# Designing an antibody Fv against a Uma2 family endonuclease

The target is a Uma2 family endonuclease from Chloroflexota.

Target sequence: MSEGLENRERDLEKKRKDYAEGGIPEYWIIDPQEQKITVLKLEGVAYAVHGEFAPGVSASSALLNGFSVDVEAVFAAAKQ

Starting Fv, numbered sequentially along each chain: VH: QVQLQQWGAGLLKPSETLSLTCAVYGVSFRGFLWYWIRQPPGKGLEWIGEIIHSGSTNYNPSLKSRVTISVDTSKNQFSLKLSSVTAADTAVYYCARNLGFIIIIGMGMPDIWGQGTMVTVSS VL: DIQMTQSPSSLSASVGDRVTITCRASQSVFFLLNWYQQKPGKAPKLLIYAASNLQSGVPSRFSGSGSGTDFTLTISSLQPEDFATYYCQQYFDISLTFGQGTKLEIK

Modelled complex:
Amino acid sequence: MSEGLENRERDLEKKRKDYAEGGIPEYWIIDPQEQKITVLKLEGVAYAVHGEFAPGVSASSALLNGFSVDVEAVFAAAKQ
Amino acid sequence: QVQLQQWGAGLLKPSETLSLTCAVYGVSFRGFLWYWIRQPPGKGLEWIGEIIHSGSTNYNPSLKSRVTISVDTSKNQFSLKLSSVTAADTAVYYCARNLGFIIIIGMGMPDIWGQGTMVTVSS
Amino acid sequence: DIQMTQSPSSLSASVGDRVTITCRASQSVFFLLNWYQQKPGKAPKLLIYAASNLQSGVPSRFSGSGSGTDFTLTISSLQPEDFATYYCQQYFDISLTFGQGTKLEIK
């Protein structure tokens, strides 16, 4: 459990850095363990947090107005 | 106009290395993911891997021991090398642009594709 | 890898028919599922992204639904230009995988 979590955190950090260096404008992280969605927006050469969203709210895009995802529904589907 | 043009040798012998190049016109590399995807005759699509402007790559695990994708940003080009080919590697190979979000605008949307290169590995 | 299985492998239908194609993932991909159309000799064209979002320029007769492991592409009133092979593709895992395809033939 804890070893797997540490490996996952390291992998996410590497992806965040790689995508920022590649200029990827927006990056979403779906975390089933913490039941949250984190939306990152590229600002310059690094990501800033646009939002962290838990069940009970919708996760929204910083770039596409009107695009959002019901966080409770996302994690309910993941039980399958 | 944004356009991808690809080239490379189309006929190989077993054990040779496949080498393809994709030139990008009308758009910068930065801000996008760049894909190589193949389609064996009469079969579906198989993702080979991706590269971003910085040179960072991700590969299909079933191919990663034989695959190298690289970028030459000064020429606005990226390339595929697949070593030790066999008849199973016969396919149409496509380069493609994708905006490359995990979830968001343009995600999973290879919206610009090269014309395809048929690569045949003789038996 | 996450395996994507489409049903049916092929089907024939008439102009005006409602057509349904399904896709099943070997594990949850949440809503990270695209649908593509490919006509003979051409590269695939994106139709639906994020399970249910219609790509710009795609006719409204196309729609997508589903989440988790089970997804559906629907064409509400089939047109002659819709004969093609259709693919689903997941984007949850870094290693992208496609379904094997569904060939749609117009009677």
């Amino acid at each position: 459990m804890s070893e797997g979590l540490e490996n996952r955190e390291r992998d996410l950090e590497k992806k965040r850095k790689d995508y920022a260096e590649g200029g990827i404008p927006e990056y979403w992280i779906i975390d089933p363990q913490e039941q949250k969605i984190t939306v990152l927006k590229l600002e310059g050469v690094a990501y800033a947090v646009h939002g962290e969203f838990a069940p009970g709210v919708s996760a929204s895009s910083a770039l596409l107005n009107g695009f959002s995802v019901d966080v409770e529904a996302v994690f309910a589907a993941a039980k399958q | 106009q944004v356009q991808l043009q690809q080239w490379g040798a189309g006929l190989l012998k077993p054990s040779e290395t496949l080498s393809l190049t994709c030139a990008v016109y009308g758009v910068s590399f930065r801000g996008f993911l760049w894909y190589w995807i193949r389609q064996p005759p009469g079969k579906g699509l198989e993702w080979i891997g991706e590269i971003i402007h910085s040179g960072s790559t991700n590969y299909n695990p079933s191919l990663k021991s034989r695959v190298t994708i690289s970028v030459d940003t000064s020429k606005n080009q990226f390339s595929l090398k697949l070593s030790s080919v066999t008849a199973a590697d016969t396919a149409v190979y496509y380069c493609a642009r994708n905006l490359g979000f995990i979830i968001i605008i343009g995600m999973g949307m290879p919206d610009i594709w090269g014309q395809g290169t048929m690569v045949t590995v003789s038996s | 890898d996450i395996q994507m299985t489409q049903s049916p492998s092929s089907l024939s239908a008439s102009v005006g028919d409602r057509v349904t194609i399904t896709c099943r993932a070997s594990q949850s991909v949440f809503f990270l599922l695209n649908w593509y159309q490919q006509k003979p000799g051409k590269a695939p064209k994106l139709l639906i992204y994020a399970a249910s979002n219609l790509q710009s320029g795609v006719p409204s007769r196309f729609s997508g639904s589903g989440s988790g492991t089970d997804f559906t592409l629907t064409i509400s009133s089939l047109q002659p230009e819709d004969f093609a092979t259709y693919y689903c593709q997941q984007y949850f895992d870094i290693s992208l995988t496609f379904g094997q395809g569904t060939k749609l033939e117009i009677k």

Every structure and binding outcome here comes from prediction rather than measurement.

## VH CDR3 and its surroundings

Problem: VH I104 in CDR3 rests against target W28, while VL F92 in CDR3 has no lasting target contact. How does VH I104T/VL F92Y compare with the start?

Solution: The variant is predicted to bind better and becomes the parent sequence. VH T104 makes backbone hydrogen bonds with target Y27 and W28, and VL F31 now meets W28. Backbone pairing may help, but this variant cannot separate the two changes.

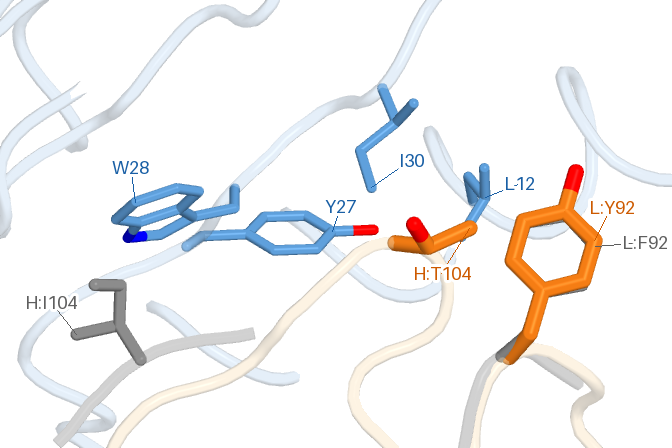
VH I104T/VL F92Y is shown with old side chains gray, new ones orange, and target L12, Y27, W28 and I30 blue. The close-ups each come from a single predicted structure, whose polar contacts are dashed; some don't hold up in repeat predictions, and the text doesn't count them.

Problem: VH T57 in CDR2 has a backbone hydrogen bond with target K15. What does VH T57V do?

Solution: Predicted binding is about the same, so the parent sequence stays. Valine keeps no regular contact, suggesting that the bond contributes little.

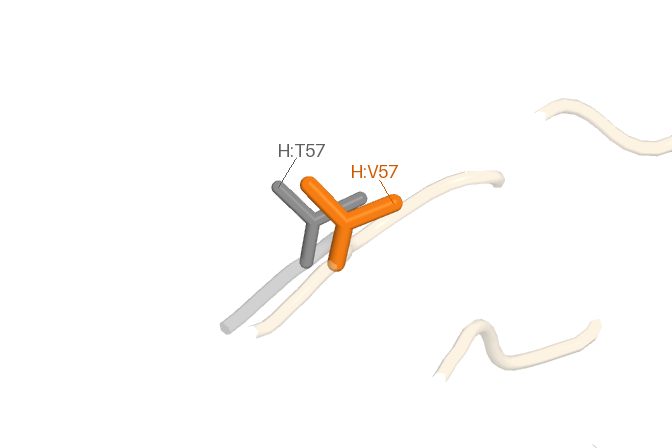
VH T57V is shown with no target residue near enough to draw.

Problem: VL D93 in CDR3 has no consistent target partner. Does removing its charge with VL D93V matter?

Solution: The variant scores about level and is set aside. Valine also finds no partner, although VH T104 gains a hydrogen bond to the backbone of target I30.

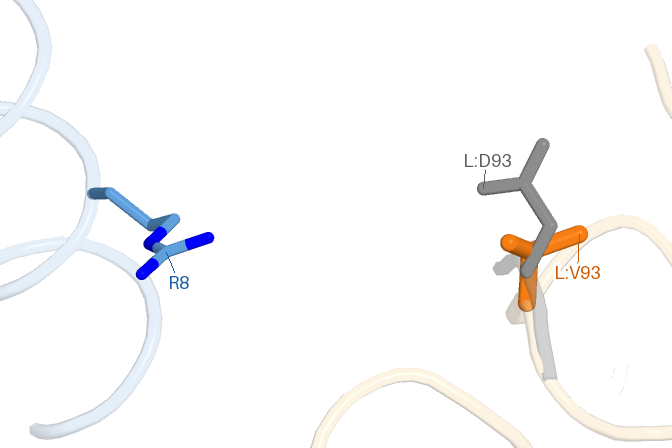
VL D93V is shown near target R8.

Problem: VH G100 in CDR3 grazes target I24, P25, E26 and L63. How does VH G100L fare?

Solution: It scores below the parent sequence and is dropped. Leucine finds no stable contact. VH I102 gains target F67 but loses Y19 and I24, and VH I52 also loses Y19. Glycine may permit a loop shape that leucine disturbs.

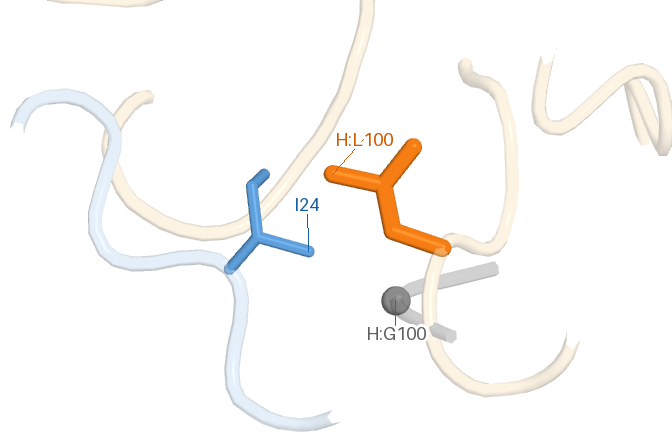
VH G100L is shown beside target I24.

Problem: VH I102 in CDR3 contacts target Y19, I24 and Y27, and its backbone pairs with E26 and W28. What follows from VH I102L?

Solution: Predicted binding hardly moves, and isoleucine stays. Leucine keeps target Y19, Y27 and the W28 bond but loses I24 and the E26 bond. A new hydrogen bond from VH T104 to the target I30 backbone may compensate.

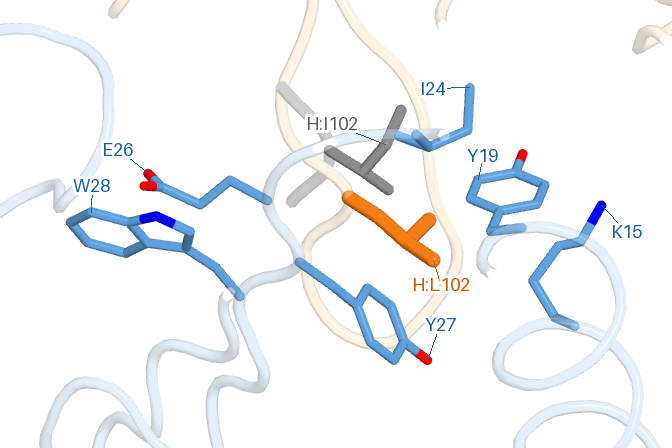
VH I102L is shown among target Y19, I24, E26, Y27 and W28.

Problem: VL L32 in CDR1 lightly brushes target I30. What is the effect of VL L32E?

Solution: Predicted binding is weaker, so leucine remains. Glutamate makes the same glancing contact, and a charge beside nonpolar target I30 probably gives up water without gaining a partner.

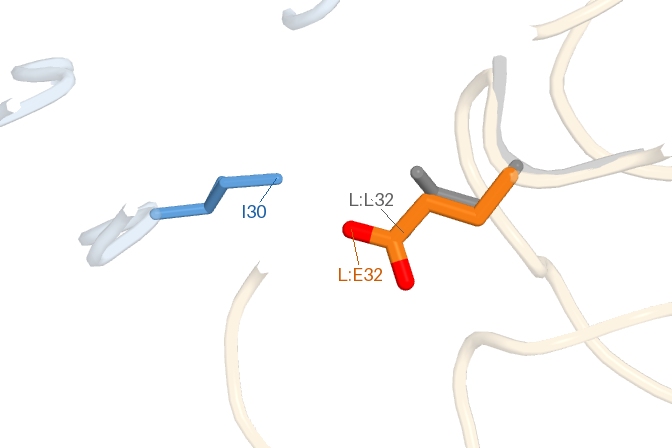
VL L32E is shown next to target I30.

Problem: VH I102 still lies against target Y19, I24 and Y27, with backbone bonds to E26 and W28. How does the aromatic change VH I102F compare?

Solution: It scores about the same and is not kept. The ring meets target W28, L64 and F67 instead. VH F101 gains target L63, and VL L32 gains target I30 as VH I103 loses it. The gains seem to offset the losses.

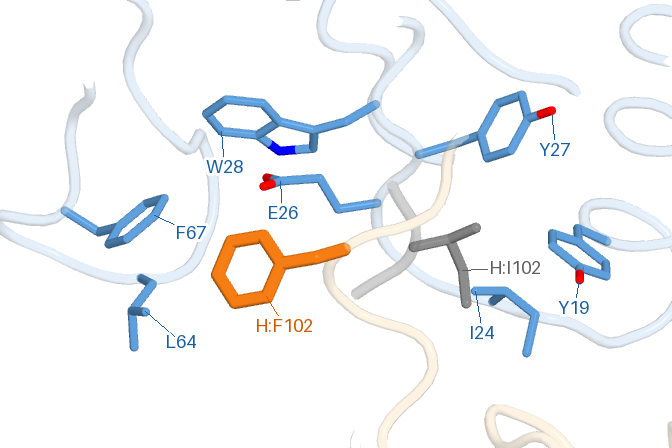
VH I102F is shown with target Y19, I24, Y27, W28, L64 and F67.

## The VH loops along the target's helix and strand

Problem: VH S56 in CDR2 touches and hydrogen bonds to D18 on a target helix. What does VH S56R bring?

Solution: Predicted binding is essentially unchanged, and serine stays. Arginine forms salt bridges with target D18 and E21, while VH I52 gains target G22. The bridges may only repay the cost of ordering and desolvating a long, charged side chain.

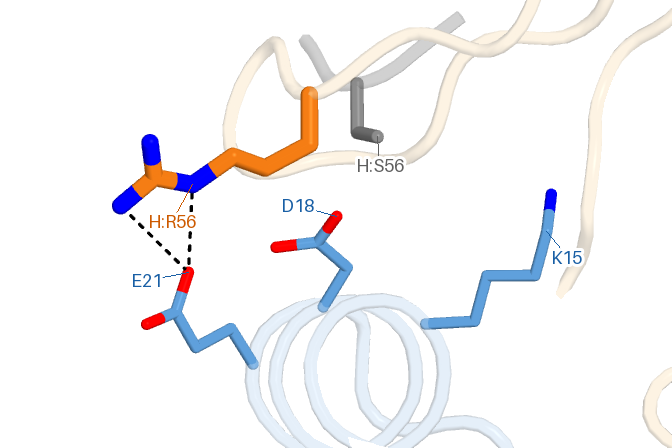
VH S56R is shown with target K15, D18 and E21.

Problem: VH F101 in CDR3 sits against target E26, L64 and F67. What happens with VH F101M?

Solution: The variant roughly ties with the parent sequence, which stands. Methionine contacts target E26, W28 and L64, so a flexible hydrophobic side chain apparently serves as well as a ring.

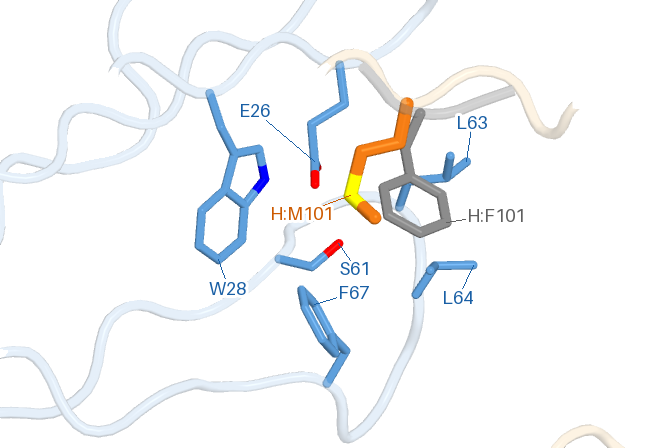
VH F101M is shown among target E26, W28, L63, L64 and F67.

Problem: VH M107 in CDR3 only skims target Y19. How does removing its side chain with VH M107G turn out?

Solution: Predicted binding is stronger, and the change joins the parent sequence. Glycine makes only faint contact with target K15, which does not explain the gain. Less bulk or more backbone freedom may help the loop settle.

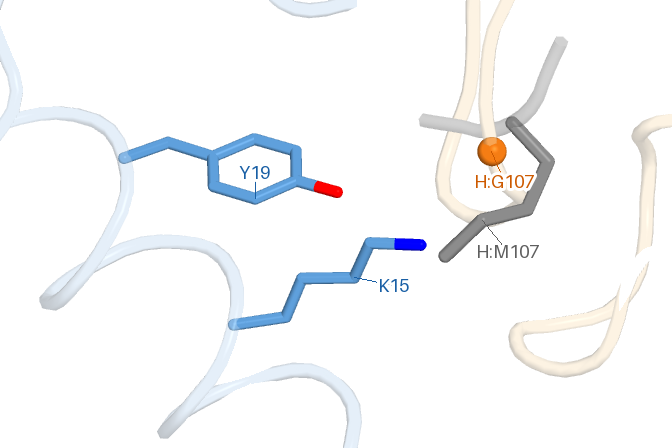
VH M107G is shown near target K15 and Y19.

Problem: VH L33 in CDR1 leans on target Y19. Does the isomeric change VH L33I make a difference?

Solution: It scores above the parent sequence and is carried forward. Isoleucine reaches both target Y19 and I24, perhaps because its branching fits better. VH I102 also gains target W28 and L64, while VH F101 trades target E26, L64 and F67 for P25.

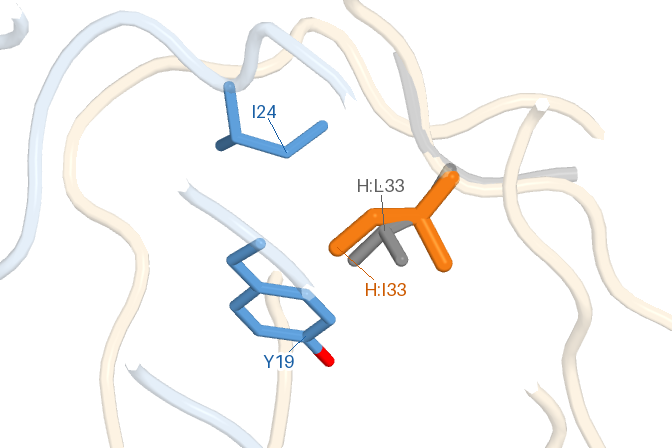
VH L33I is shown with target Y19 and I24.

Problem: VH F29 in CDR1 makes no persistent target contact. What comes of VH F29L?

Solution: The variant is predicted to bind worse and is discarded. Leucine also stays off the target, yet VH I102 loses target W28 and F67, and VH F101 shifts from target P25 to L64. The phenylalanine may support the loops from within.

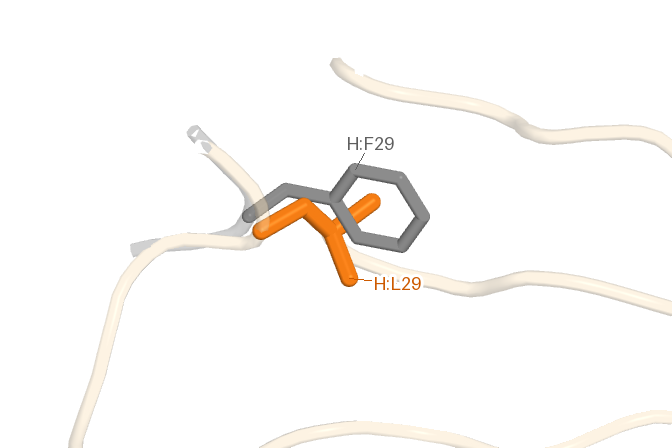
VH F29L is shown with no target residue in drawing range.

Problem: VH S56 retains its contact and hydrogen bond with target D18. How does VH S56L compare?

Solution: It scores below the parent sequence and is rejected. Leucine touches target D18 without a hydrogen bond. VH E50 loses its salt bridge to target K15, VH I52 loses target D18, and VH I33 loses target I24. Since arginine is tolerated, this position likely needs a polar partner for the aspartate.

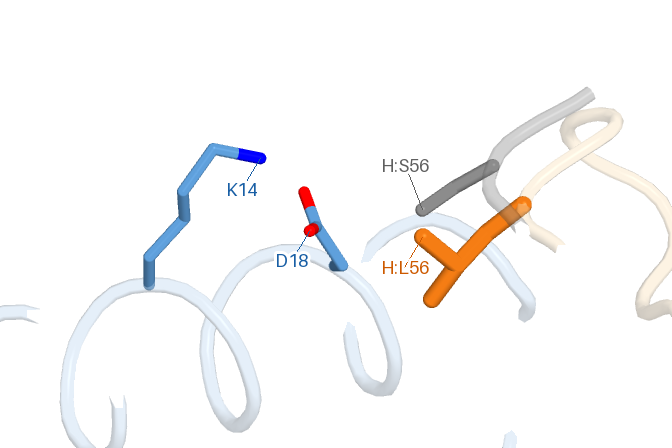
VH S56L is shown beside target K14 and D18.

Problem: VH T104 now makes only slight contact with target Y19, Y27 and W28. What does the reversion VH T104I do?

Solution: Predicted binding is weaker, so threonine stays. Isoleucine meets target W28 and I30, and VH F101 gains target L64, but VH I33 loses target I24. This isolates a benefit of threonine, whose smaller, polar side chain may suit the loop's fit.

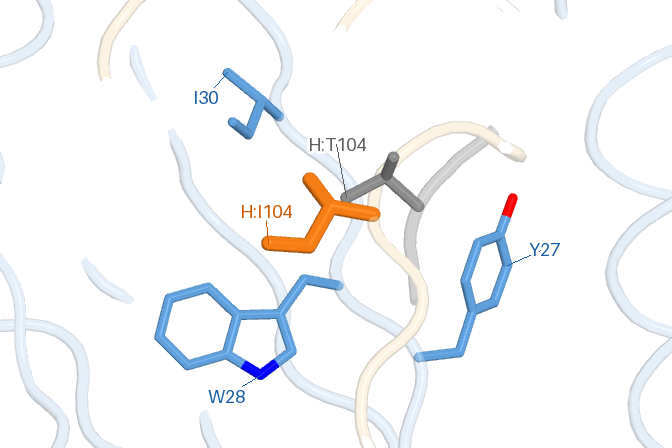
VH T104I is shown with target Y27, W28 and I30.

Problem: In a parent sequence carrying VH L33I/M107G, VH I102 contacts target W28, L64 and F67. How does VH I102L fare here?

Solution: It is predicted to bind better and is adopted. Leucine keeps target W28 and F67 and adds a backbone hydrogen bond with E26, while VH F101 moves from target P25 to L64. The same change is neutral in the earlier parent, so its value probably depends on how the loop sits.

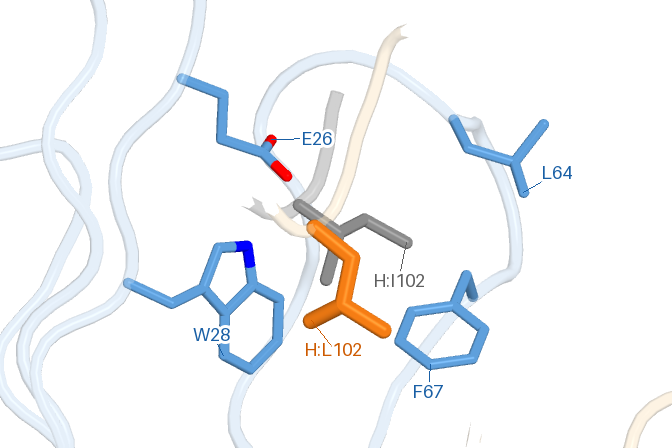
VH I102L is shown among target E26, W28, L64 and F67.

## The VL side of the interface

Problem: In CDR1, VL F30 covers target I30, P32, V74, F75 and A78, and VL L32 touches target I30. What results from VL F30Y/L32I?

Solution: The pair scores about even and is not retained. Both positions keep their partners, and VH I105 gains target K15. This hydrophobic patch seems to accept conservative changes.

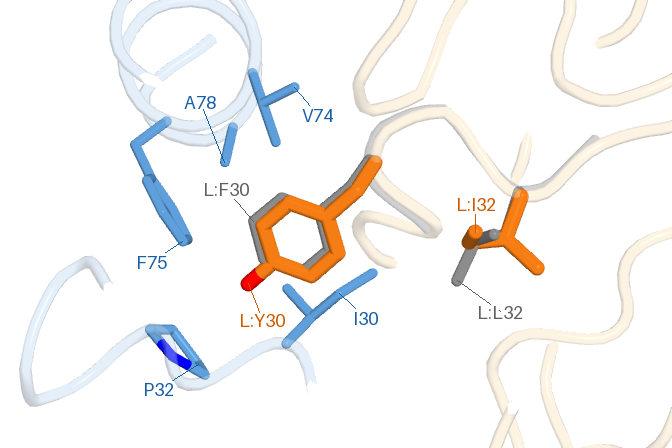
VL F30Y/L32I is shown with target I30, P32, V74, F75 and A78.

Problem: In CDR3, VL Y91 has no regular target contact, while VL I94 lies along target D11 and K15. How does VL Y91G/I94D perform?

Solution: It is predicted to bind worse, and the parent sequence stands. VL D94 forms a salt bridge with target K15. VH L102 pairs backbones with target E26 but loses W28 and F67, and VH I103 loses target Y19. Removing the tyrosine may unsettle VH CDR3, or aspartate may fit poorly near acidic target D11; either change could be responsible.

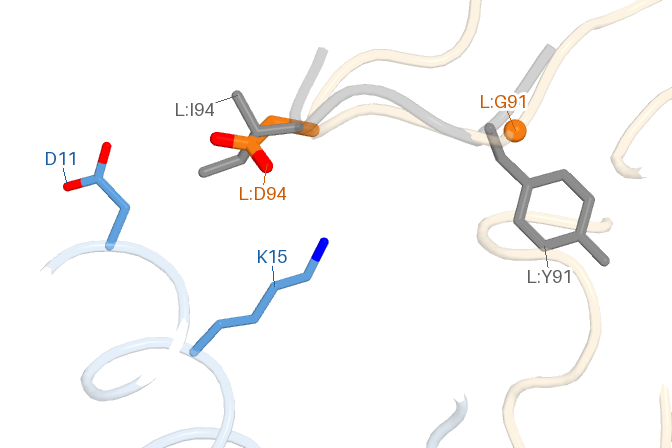
VL Y91G/I94D is shown near target D11 and K15.

## The whole interface

The best design carries VH L33I/I102L/I104T/M107G and VL F92Y, and is predicted to bind far better than the start.

Final sequence: VH: QVQLQQWGAGLLKPSETLSLTCAVYGVSFRGFIWYWIRQPPGKGLEWIGEIIHSGSTNYNPSLKSRVTISVDTSKNQFSLKLSSVTAADTAVYYCARNLGFLITIGGGMPDIWGQGTMVTVSS VL: DIQMTQSPSSLSASVGDRVTITCRASQSVFFLLNWYQQKPGKAPKLLIYAASNLQSGVPSRFSGSGSGTDFTLTISSLQPEDFATYYCQQYYDISLTFGQGTKLEIK

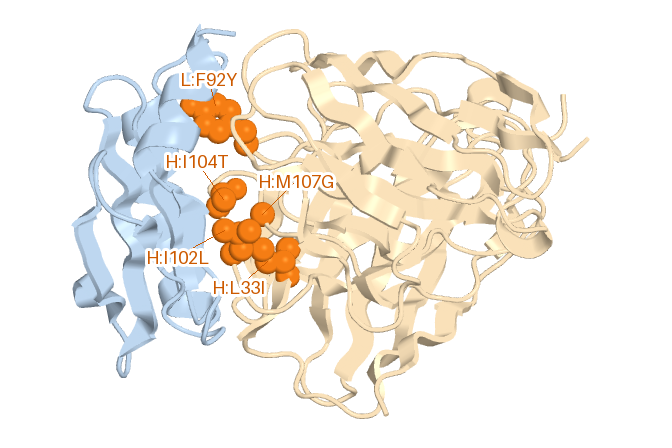
The final complex is shown with the target pale blue, the binder pale orange, and side chains that differ from the start as orange spheres.

The predictions favor a hydrophobic VH CDR3 that also hydrogen bonds along the target strand from E26 to W28. VH F101, L102 and I103 together cover target Y19, I24, W28, L63, L64 and F67. Around them, glycine is preferred at VH 100 and 107, threonine at VH 104, and isoleucine at VH 33 against target Y19.

Aromatic residues at VL 30 and 31 and an aliphatic one at VL 32 cover the patch around target I30 and V74. The target's charged helix takes polar partners: serine or arginine at VH 56 for D18, and VH E50 for K15.

The predictions disfavor leucine at VH 29, 56 or 100, a negative charge at VL 32, and the VL Y91G/I94D pair. Extra salt bridges do not guarantee stronger predicted binding, and residues with little target contact can still matter.